Biochemist: How do you grip a surface of helices and loops where small alanines and threonines lie among charges of both signs? Burying a polar group costs it its water, so it needs a partner in return. That is the problem on this DUF3253 domain-containing protein from Hyphomicrobiales, and the binder is a nanobody.

Target: MVDADTIRTAIRTVADEGGIGKSLCPSEVARALAGKDEKAWRLLMKPIRAVAVRMAEEGEIRLTRKGKPVDPRAFKGIYRITLGPDQC

Starting nanobody: QVQLVESGGGLVQAGGSLRLSCAASGSIFIPDLMGWYRQAPGKQREVVATSNKDGIAIYADSVKGRFTISRDNDKNTVDLQMNNLKPEDTADYYCRALLISGSGTLSYYWGQGTQVTVSS

This is the structural model for those sequences.
Amino acid sequence: MVDADTIRTAIRTVADEGGIGKSLCPSEVARALAGKDEKAWRLLMKPIRAVAVRMAEEGEIRLTRKGKPVDPRAFKGIYRITLGPDQC
Amino acid sequence: QVQLVESGGGLVQAGGSLRLSCAASGSIFIPDLMGWYRQAPGKQREVVATSNKDGIAIYADSVKGRFTISRDNDKNTVDLQMNNLKPEDTADYYCRALLISGSGTLSYYWGQGTQVTVSS
């Protein structure tokens, strides 16, 4: 299992590369860890979600669905990750 | 039967450079992820940098701009170029490899570590 510290670092790295205010798909984090083979990176989607939820609960990132914030503990389905708020 | 062998550690003055190297032997399987982790005395082991098999790198915030990870899939090696070293970089450095089988089984391998000491 990829440890939480490695996943947290990957989320920050990929999000920083996208720039402030940009959202990213969790599969981009999975590819940064496991490469472009879907059979490999798909296995990381569940642990990535768990770490992303924890980071959002701590205020480090925001999770959105269809551009709107979600409750990190109570959402289902497709989501995106952003660094910080939409405004300063 | 994958074995990871690190080399390149040692003593260096602050501001100096070192290059760590890690070779994975015993398999023709290319690891999905290779990386470097470190553990200073009394601290938890932490990620320093990783590189997936496509060459995409991830860095800890504390080493960005100073460390560069590179990988050679033909030799199954991963290197860490460490520039502008600081005393806080002092730690045991460990190579790690993650292999994901065709069946989805995750296998993790650790090296025995190499010591890096940065004197002020």

Structural biologist: Numbering runs sequentially along each chain, without an antibody scheme. All structures and binding effects here are model predictions, and experiments might show otherwise.

Biochemist: The first round makes D54T+G104F in the binder. D54, in CDR2, rests against target K36 and hydrogen-bonds to its backbone; G104, in CDR3, grazes target L43. What does that do to affinity?

Structural biologist: Lowers it, in the prediction. F104 settles against L43, but T54 has no stable contact, and binder N52 and V47 each lose a hydrogen bond to the target backbone. The added nonpolar contact probably cannot repay those losses.

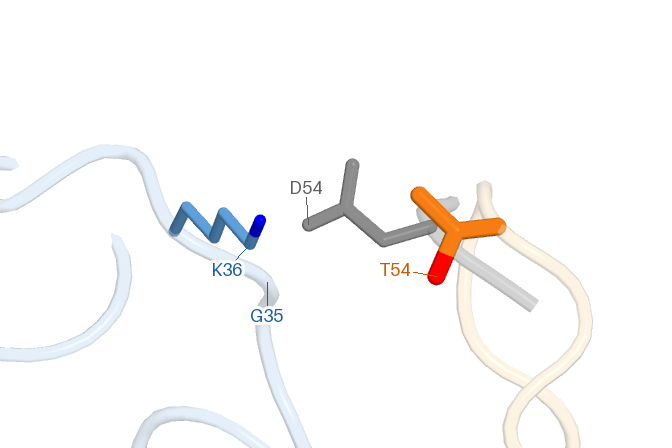
Close-up of D54T by target G35 and K36, with the old side chain gray, the new one orange and target residues blue. The close-ups each come from a single predicted structure, whose polar contacts are dashed; the text counts only contacts that most of the models share.

Biochemist: Back on the starting design, take N52R+I56V in CDR2. N52 hydrogen-bonds to the backbone of target R31 and A32 and lies against A32 and G35; I56 also touches A32. Is affinity expected to increase?

Structural biologist: No, a large decrease is expected, with no reliable binding geometry. Arginine may be too long to make asparagine's close backbone bonds, though valine also trims the neighboring contact.

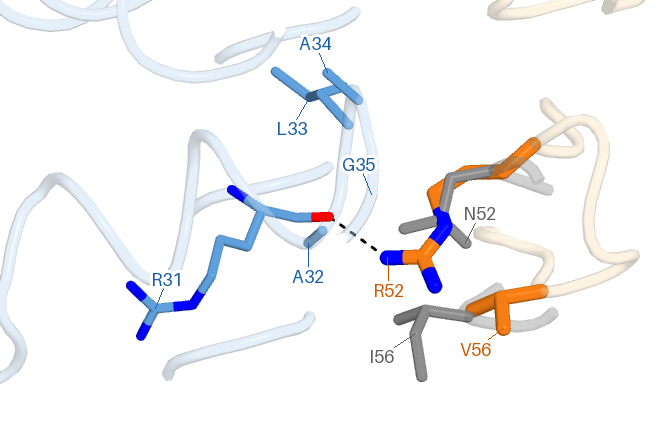
Close-up of N52R+I56V with target R31 through G35.

Biochemist: N52F+L106I changes that same asparagine, plus a CDR3 leucine that brushes target M1. Which direction does affinity move?

Structural biologist: Sharply downward, the model says, and the complex becomes uncertain. A phenyl ring cannot replace the amide's hydrogen bonds, which seems likelier to matter than the leucine swap.

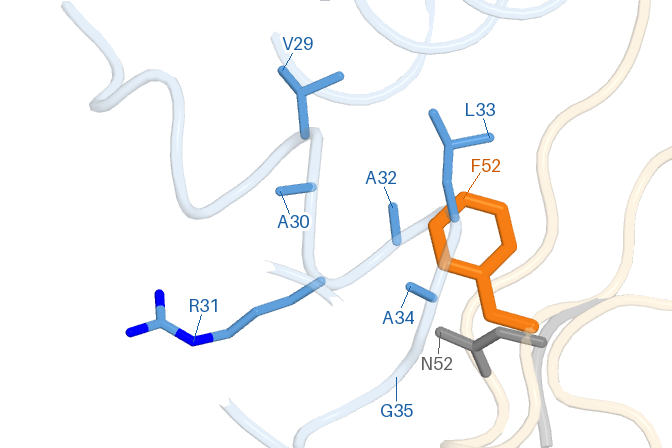
Overlay showing N52F with target V29 through G35.

Biochemist: What does D32Y+N52Y do? Besides the backbone-binding asparagine, it replaces a CDR1 aspartate in light contact with target L33, A34 and A40.

Structural biologist: It cuts predicted affinity heavily, leaving no dependable placement. Tyrosine can hydrogen-bond, but its hydroxyl would sit far beyond the amide's position. Either ring could contribute.

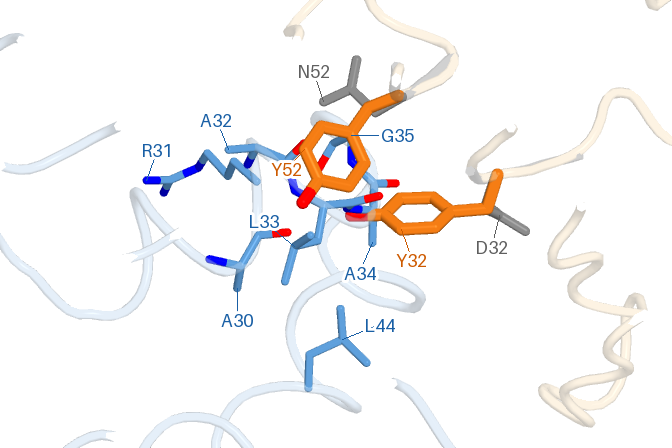
Overlay showing N52Y+D32Y with target A30 through G35 and L44.

Biochemist: N52D+Y108A keeps the shape at 52. Y108, in CDR3, lies against target M1 and V2 and hydrogen-bonds to their backbone. Should affinity rise?

Structural biologist: No, a steep fall is predicted, without a trustworthy complex. Aspartate cannot donate hydrogen bonds, so it would suit backbone carbonyls poorly. The tyrosine goes too, which clouds the attribution.

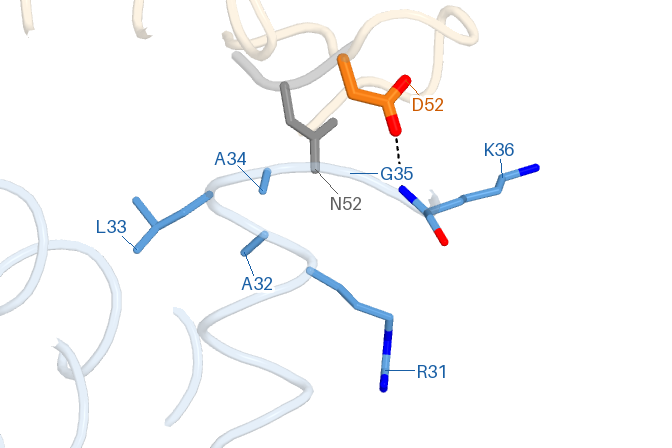
Close-up of N52D with target R31 through K36.

Biochemist: In P31L+I56R, the CDR1 proline has no lasting target contact, while the isoleucine leans on target A32. Which way does affinity go?

Structural biologist: Upward, by prediction, and this becomes the current lead. R56 keeps the A32 contact and forms a salt bridge with target E17, while L31 still makes no lasting contact. Binder Y37 gains a hydrogen bond to target D3, and binder D61 no longer crowds the like charge of target D16. Arginine plausibly fits because its stem covers alanine while its tip reaches the acid, but the mutations are not separated.

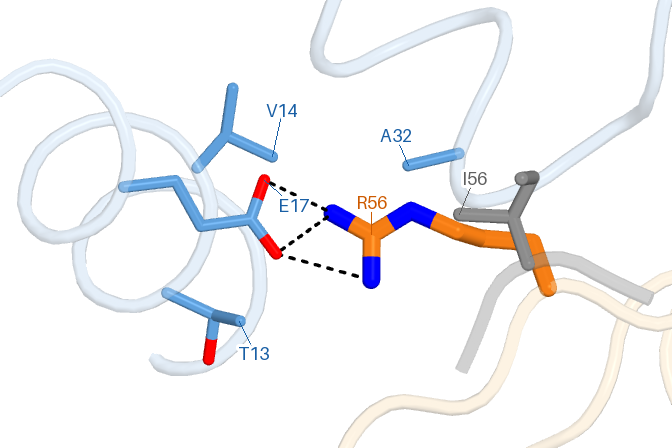
Close-up of I56R with target T13, V14, E17 and A32.

Biochemist: On that lead, what is the effect of L33G+G104S? Binder L33, in CDR1, meets the target's own L33, and G104 skims target L43.

Structural biologist: Modelled affinity drops greatly, and no clear docking emerges. Glycine removes a leucine-to-leucine contact and may loosen the loop as well.

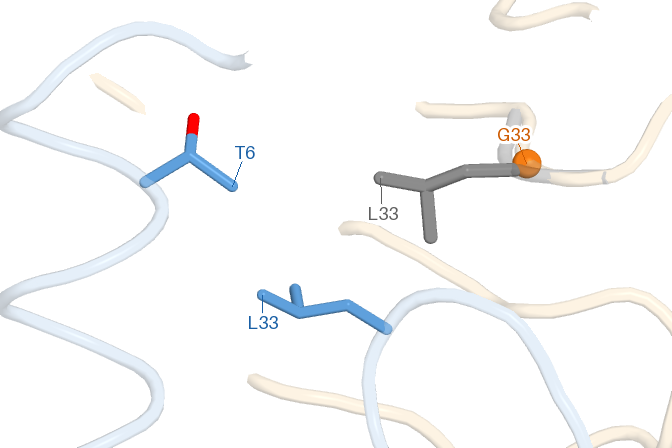
Overlay showing L33G with target T6 and L33.

Biochemist: L33F+R96I enlarges that leucine and replaces the CDR3 arginine that salt-bridges to target D3. Is a gain expected?

Structural biologist: No, a loss is. F33 touches target T6 and L33, but I96 only grazes T6 and cannot pair with the acid. Binder Y37 loses its hydrogen bonds to D3 and T6, Y108 loses its bond to M1, and D61 nears D16 again. Dismantling that polar network probably outweighs the ring's extra contact.

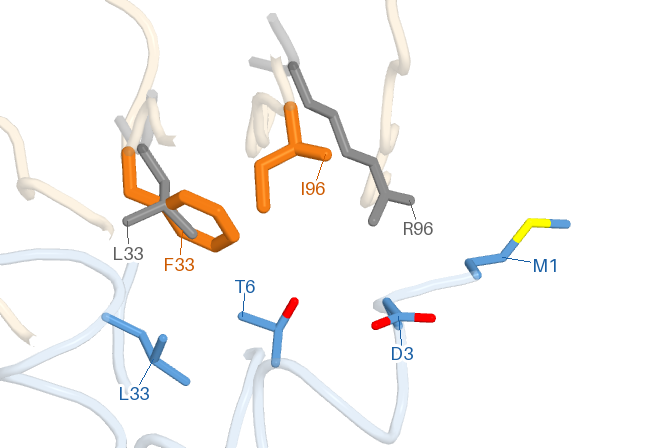
Close-up of L33F+R96I with target M1, D3, T6 and L33.

Biochemist: Next is A57T+Y108D. A57, in CDR2, has no settled contact; Y108 holds target M1 and V2. Where does affinity move?

Structural biologist: Upward in the model, so both mutations join the current lead. T57 just brushes target T13, and D108 makes no stable contact. Binder K64 gains a salt bridge to target D16, although D61 is close to that acid again and the Y37 bond to D3 goes. These contacts don't clearly explain the gain, but the tyrosine appears dispensable.

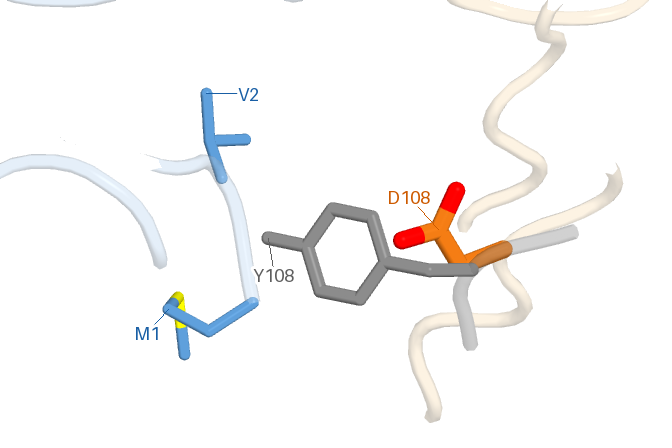
Close-up of Y108D with target M1 and V2.

Biochemist: What about N52L+Y59V? N52 still bonds to the target backbone, and Y59, in CDR2, now only lightly touches target T9 and T13.

Structural biologist: It lowers predicted affinity severely, with no convincing arrangement. Leucine is near asparagine in size but has no polar tip, suggesting that filling the space is not enough.

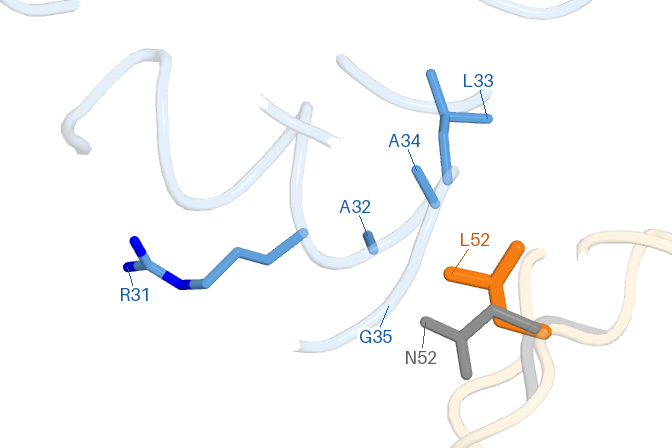
Close-up of N52L with target R31 through G35.

Biochemist: N52W+I58N pairs a change at that asparagine with one at the CDR2 isoleucine lying across target T9, A10 and T13. Would you expect tighter binding?

Structural biologist: No, weaker binding is expected, and the nanobody docks differently. W52 contacts target T13, E17 and A32, and both new residues hydrogen-bond to E17. That arrangement apparently fails to replace the original backbone bonds and helix packing.

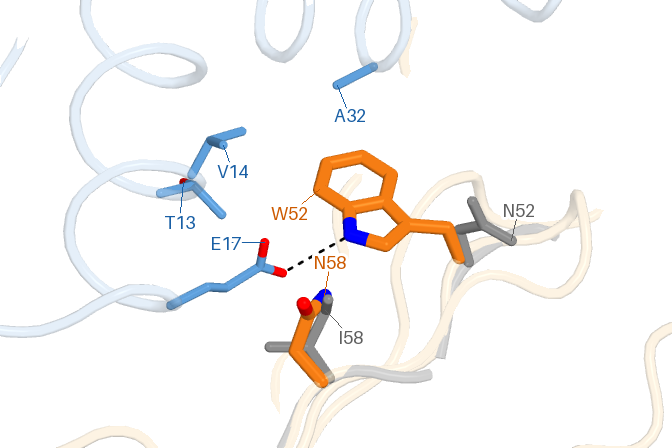
Overlay showing N52W+I58N with target T13, V14, E17 and A32.

Biochemist: I58H+L106Y changes the same helix-facing isoleucine and the leucine now resting on target M1. Which direction?

Structural biologist: Far downward, as computed, with the orientation unresolved. A flat, polar histidine may cover the threonine and alanine methyl groups less well than isoleucine, though the tyrosine could share the blame.

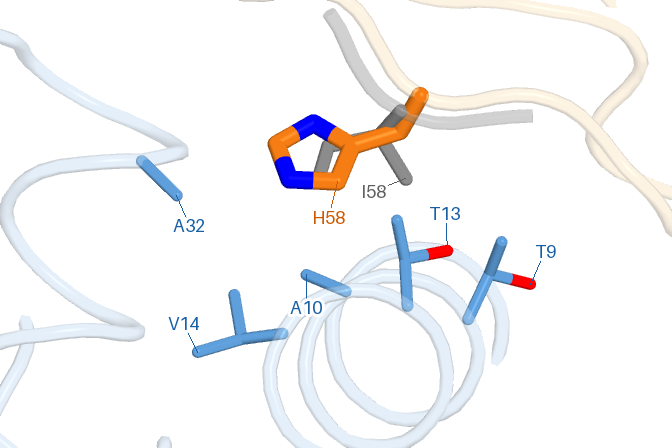
Close-up of I58H with target T9, A10, T13, V14 and A32.

Biochemist: What does D32R+L33M do? Binder D32 skims target L33, A34 and A40, and binder L33 packs against the target's leucine.

Structural biologist: It greatly weakens predicted binding, and no reliable complex results. Arginine adds bulk and reverses the charge, while methionine loses leucine's branched shape. The old contacts don't tell us which matters more.

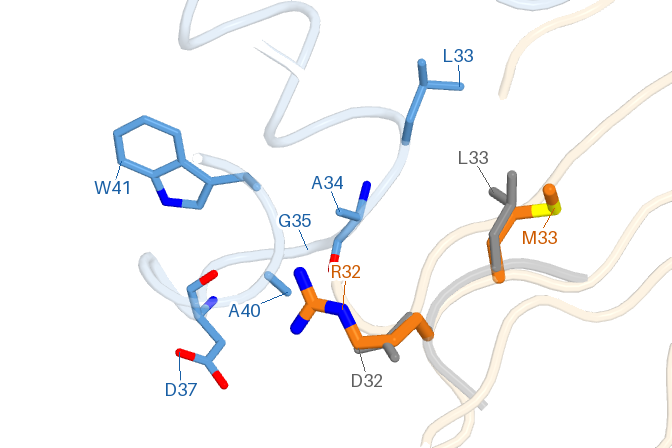
Overlay showing D32R+L33M with target L33, A34, G35, D37, A40 and W41.

Biochemist: N52R+T57L replaces the backbone-binding amide and the threonine brushing target T13. Is an increase expected?

Structural biologist: No, a large decrease is. The binder shifts to another pose, where R52 salt-bridges to target E17 and L57 has no persistent contact. A new ion pair seems a poor exchange for asparagine's hold on the backbone.

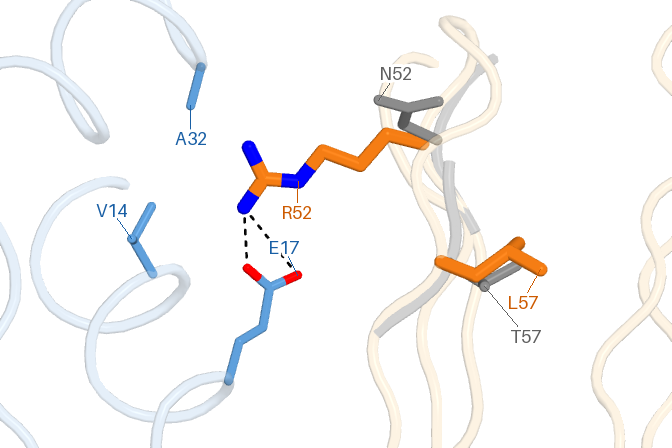
Overlay showing N52R+T57L with target V14, E17 and A32.

Biochemist: Then D54E+I100A. D54 touches target K36 and bonds to its backbone; I100, in CDR3, sits against target A40. Which way does affinity move?

Structural biologist: Upward, according to the prediction, making this the current lead. E54 keeps the K36 bond and also touches G35, while A100 still meets A40. Binder D32 now packs against A40, N52 against A34, and R96 bonds to the M1 backbone. Both D61 and K64 lose their interactions with target D16. A longer acid and a smaller hydrophobe may let the loops seat more closely, but neither can be credited alone.

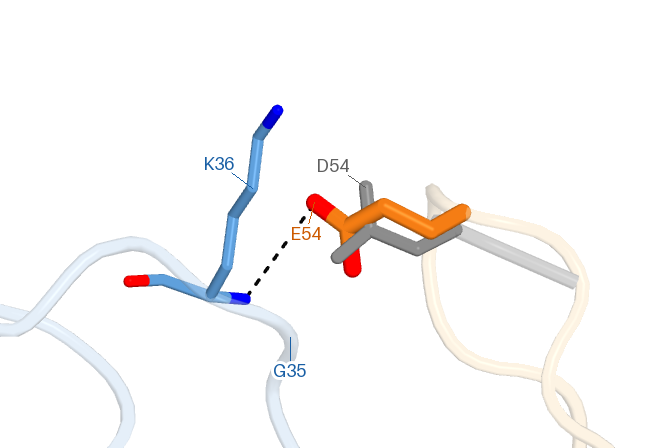
Close-up of D54E with target G35 and K36.

Biochemist: What does L33W+N52Q do to that lead? The leucine meets target L33, and the asparagine bonds to the R31 and A32 backbone, nestled against A32, A34 and G35.

Structural biologist: It reduces modelled affinity drastically, with no credible docking. Glutamine keeps the amide but may overshoot by one carbon, and tryptophan may crowd the leucine contact.

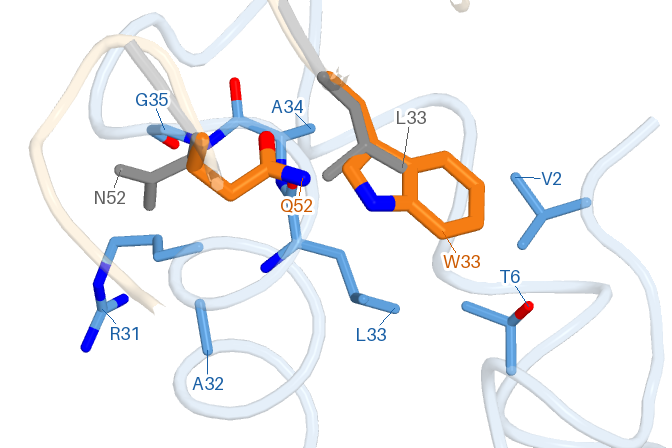
Overlay showing N52Q+L33W with target V2, T6 and R31 through G35.

Biochemist: In E54S+T105P, the glutamate lies along target G35 and K36, bonding to the latter's backbone, and the CDR3 threonine grazes target L43. Is affinity expected to rise?

Structural biologist: No, a large fall is expected, and the pose is uncertain. Serine, like threonine earlier, may lack the reach and the carboxylate for that bond. Proline could also distort CDR3.

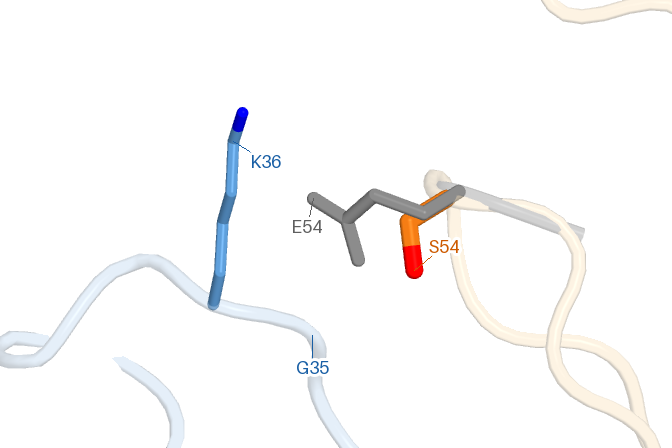
Overlay showing E54S with target G35 and K36.

Biochemist: So which design comes out best?

Structural biologist: The one carrying P31L+D54E+I56R+A57T+I100A+Y108D. Its interface is confidently modelled, and it is predicted to bind far better than the start.

Final nanobody: QVQLVESGGGLVQAGGSLRLSCAASGSIFILDLMGWYRQAPGKQREVVATSNKEGRTIYADSVKGRFTISRDNDKNTVDLQMNNLKPEDTADYYCRALLASGSGTLSDYWGQGTQVTVSS

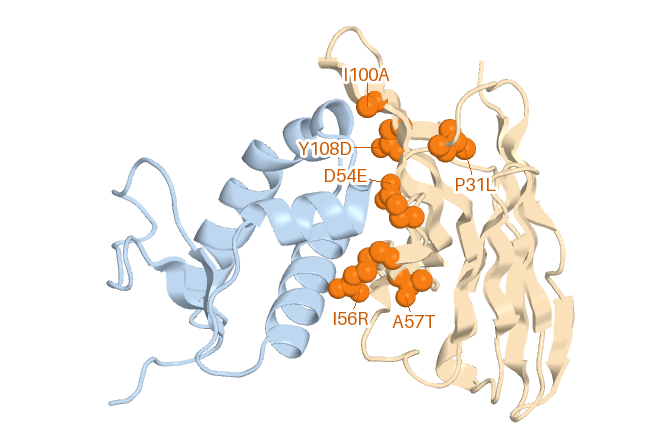
The whole final complex, with the target pale blue, the binder pale orange and side chains that differ from the start as orange spheres.

Biochemist: What does this target want from a binder?

Structural biologist: The predictions favor precise hydrogen bonding to its exposed backbone: asparagine at binder position 52 for target R31 and A32, and an acid at 54 for K36, with glutamate in the best design. Every variant replacing N52 fares worse, although each carries a second mutation.

Around those, they favor branched hydrophobes, with binder L33 on target L33 and I58 on T9, A10 and T13, and arginines at 56 and 96 to meet target E17 and D3. Framework Y37 and V47 hold the helix around target D5 and T6. Alanine suffices at binder position 100, and 108 needs no aromatic ring.

They argue against changing the length or chemistry at 52, small hydroxyl residues at 54, polar groups at 58, resizing L33, bulky replacements for D32, and giving up the R96 salt bridge for nonpolar contact.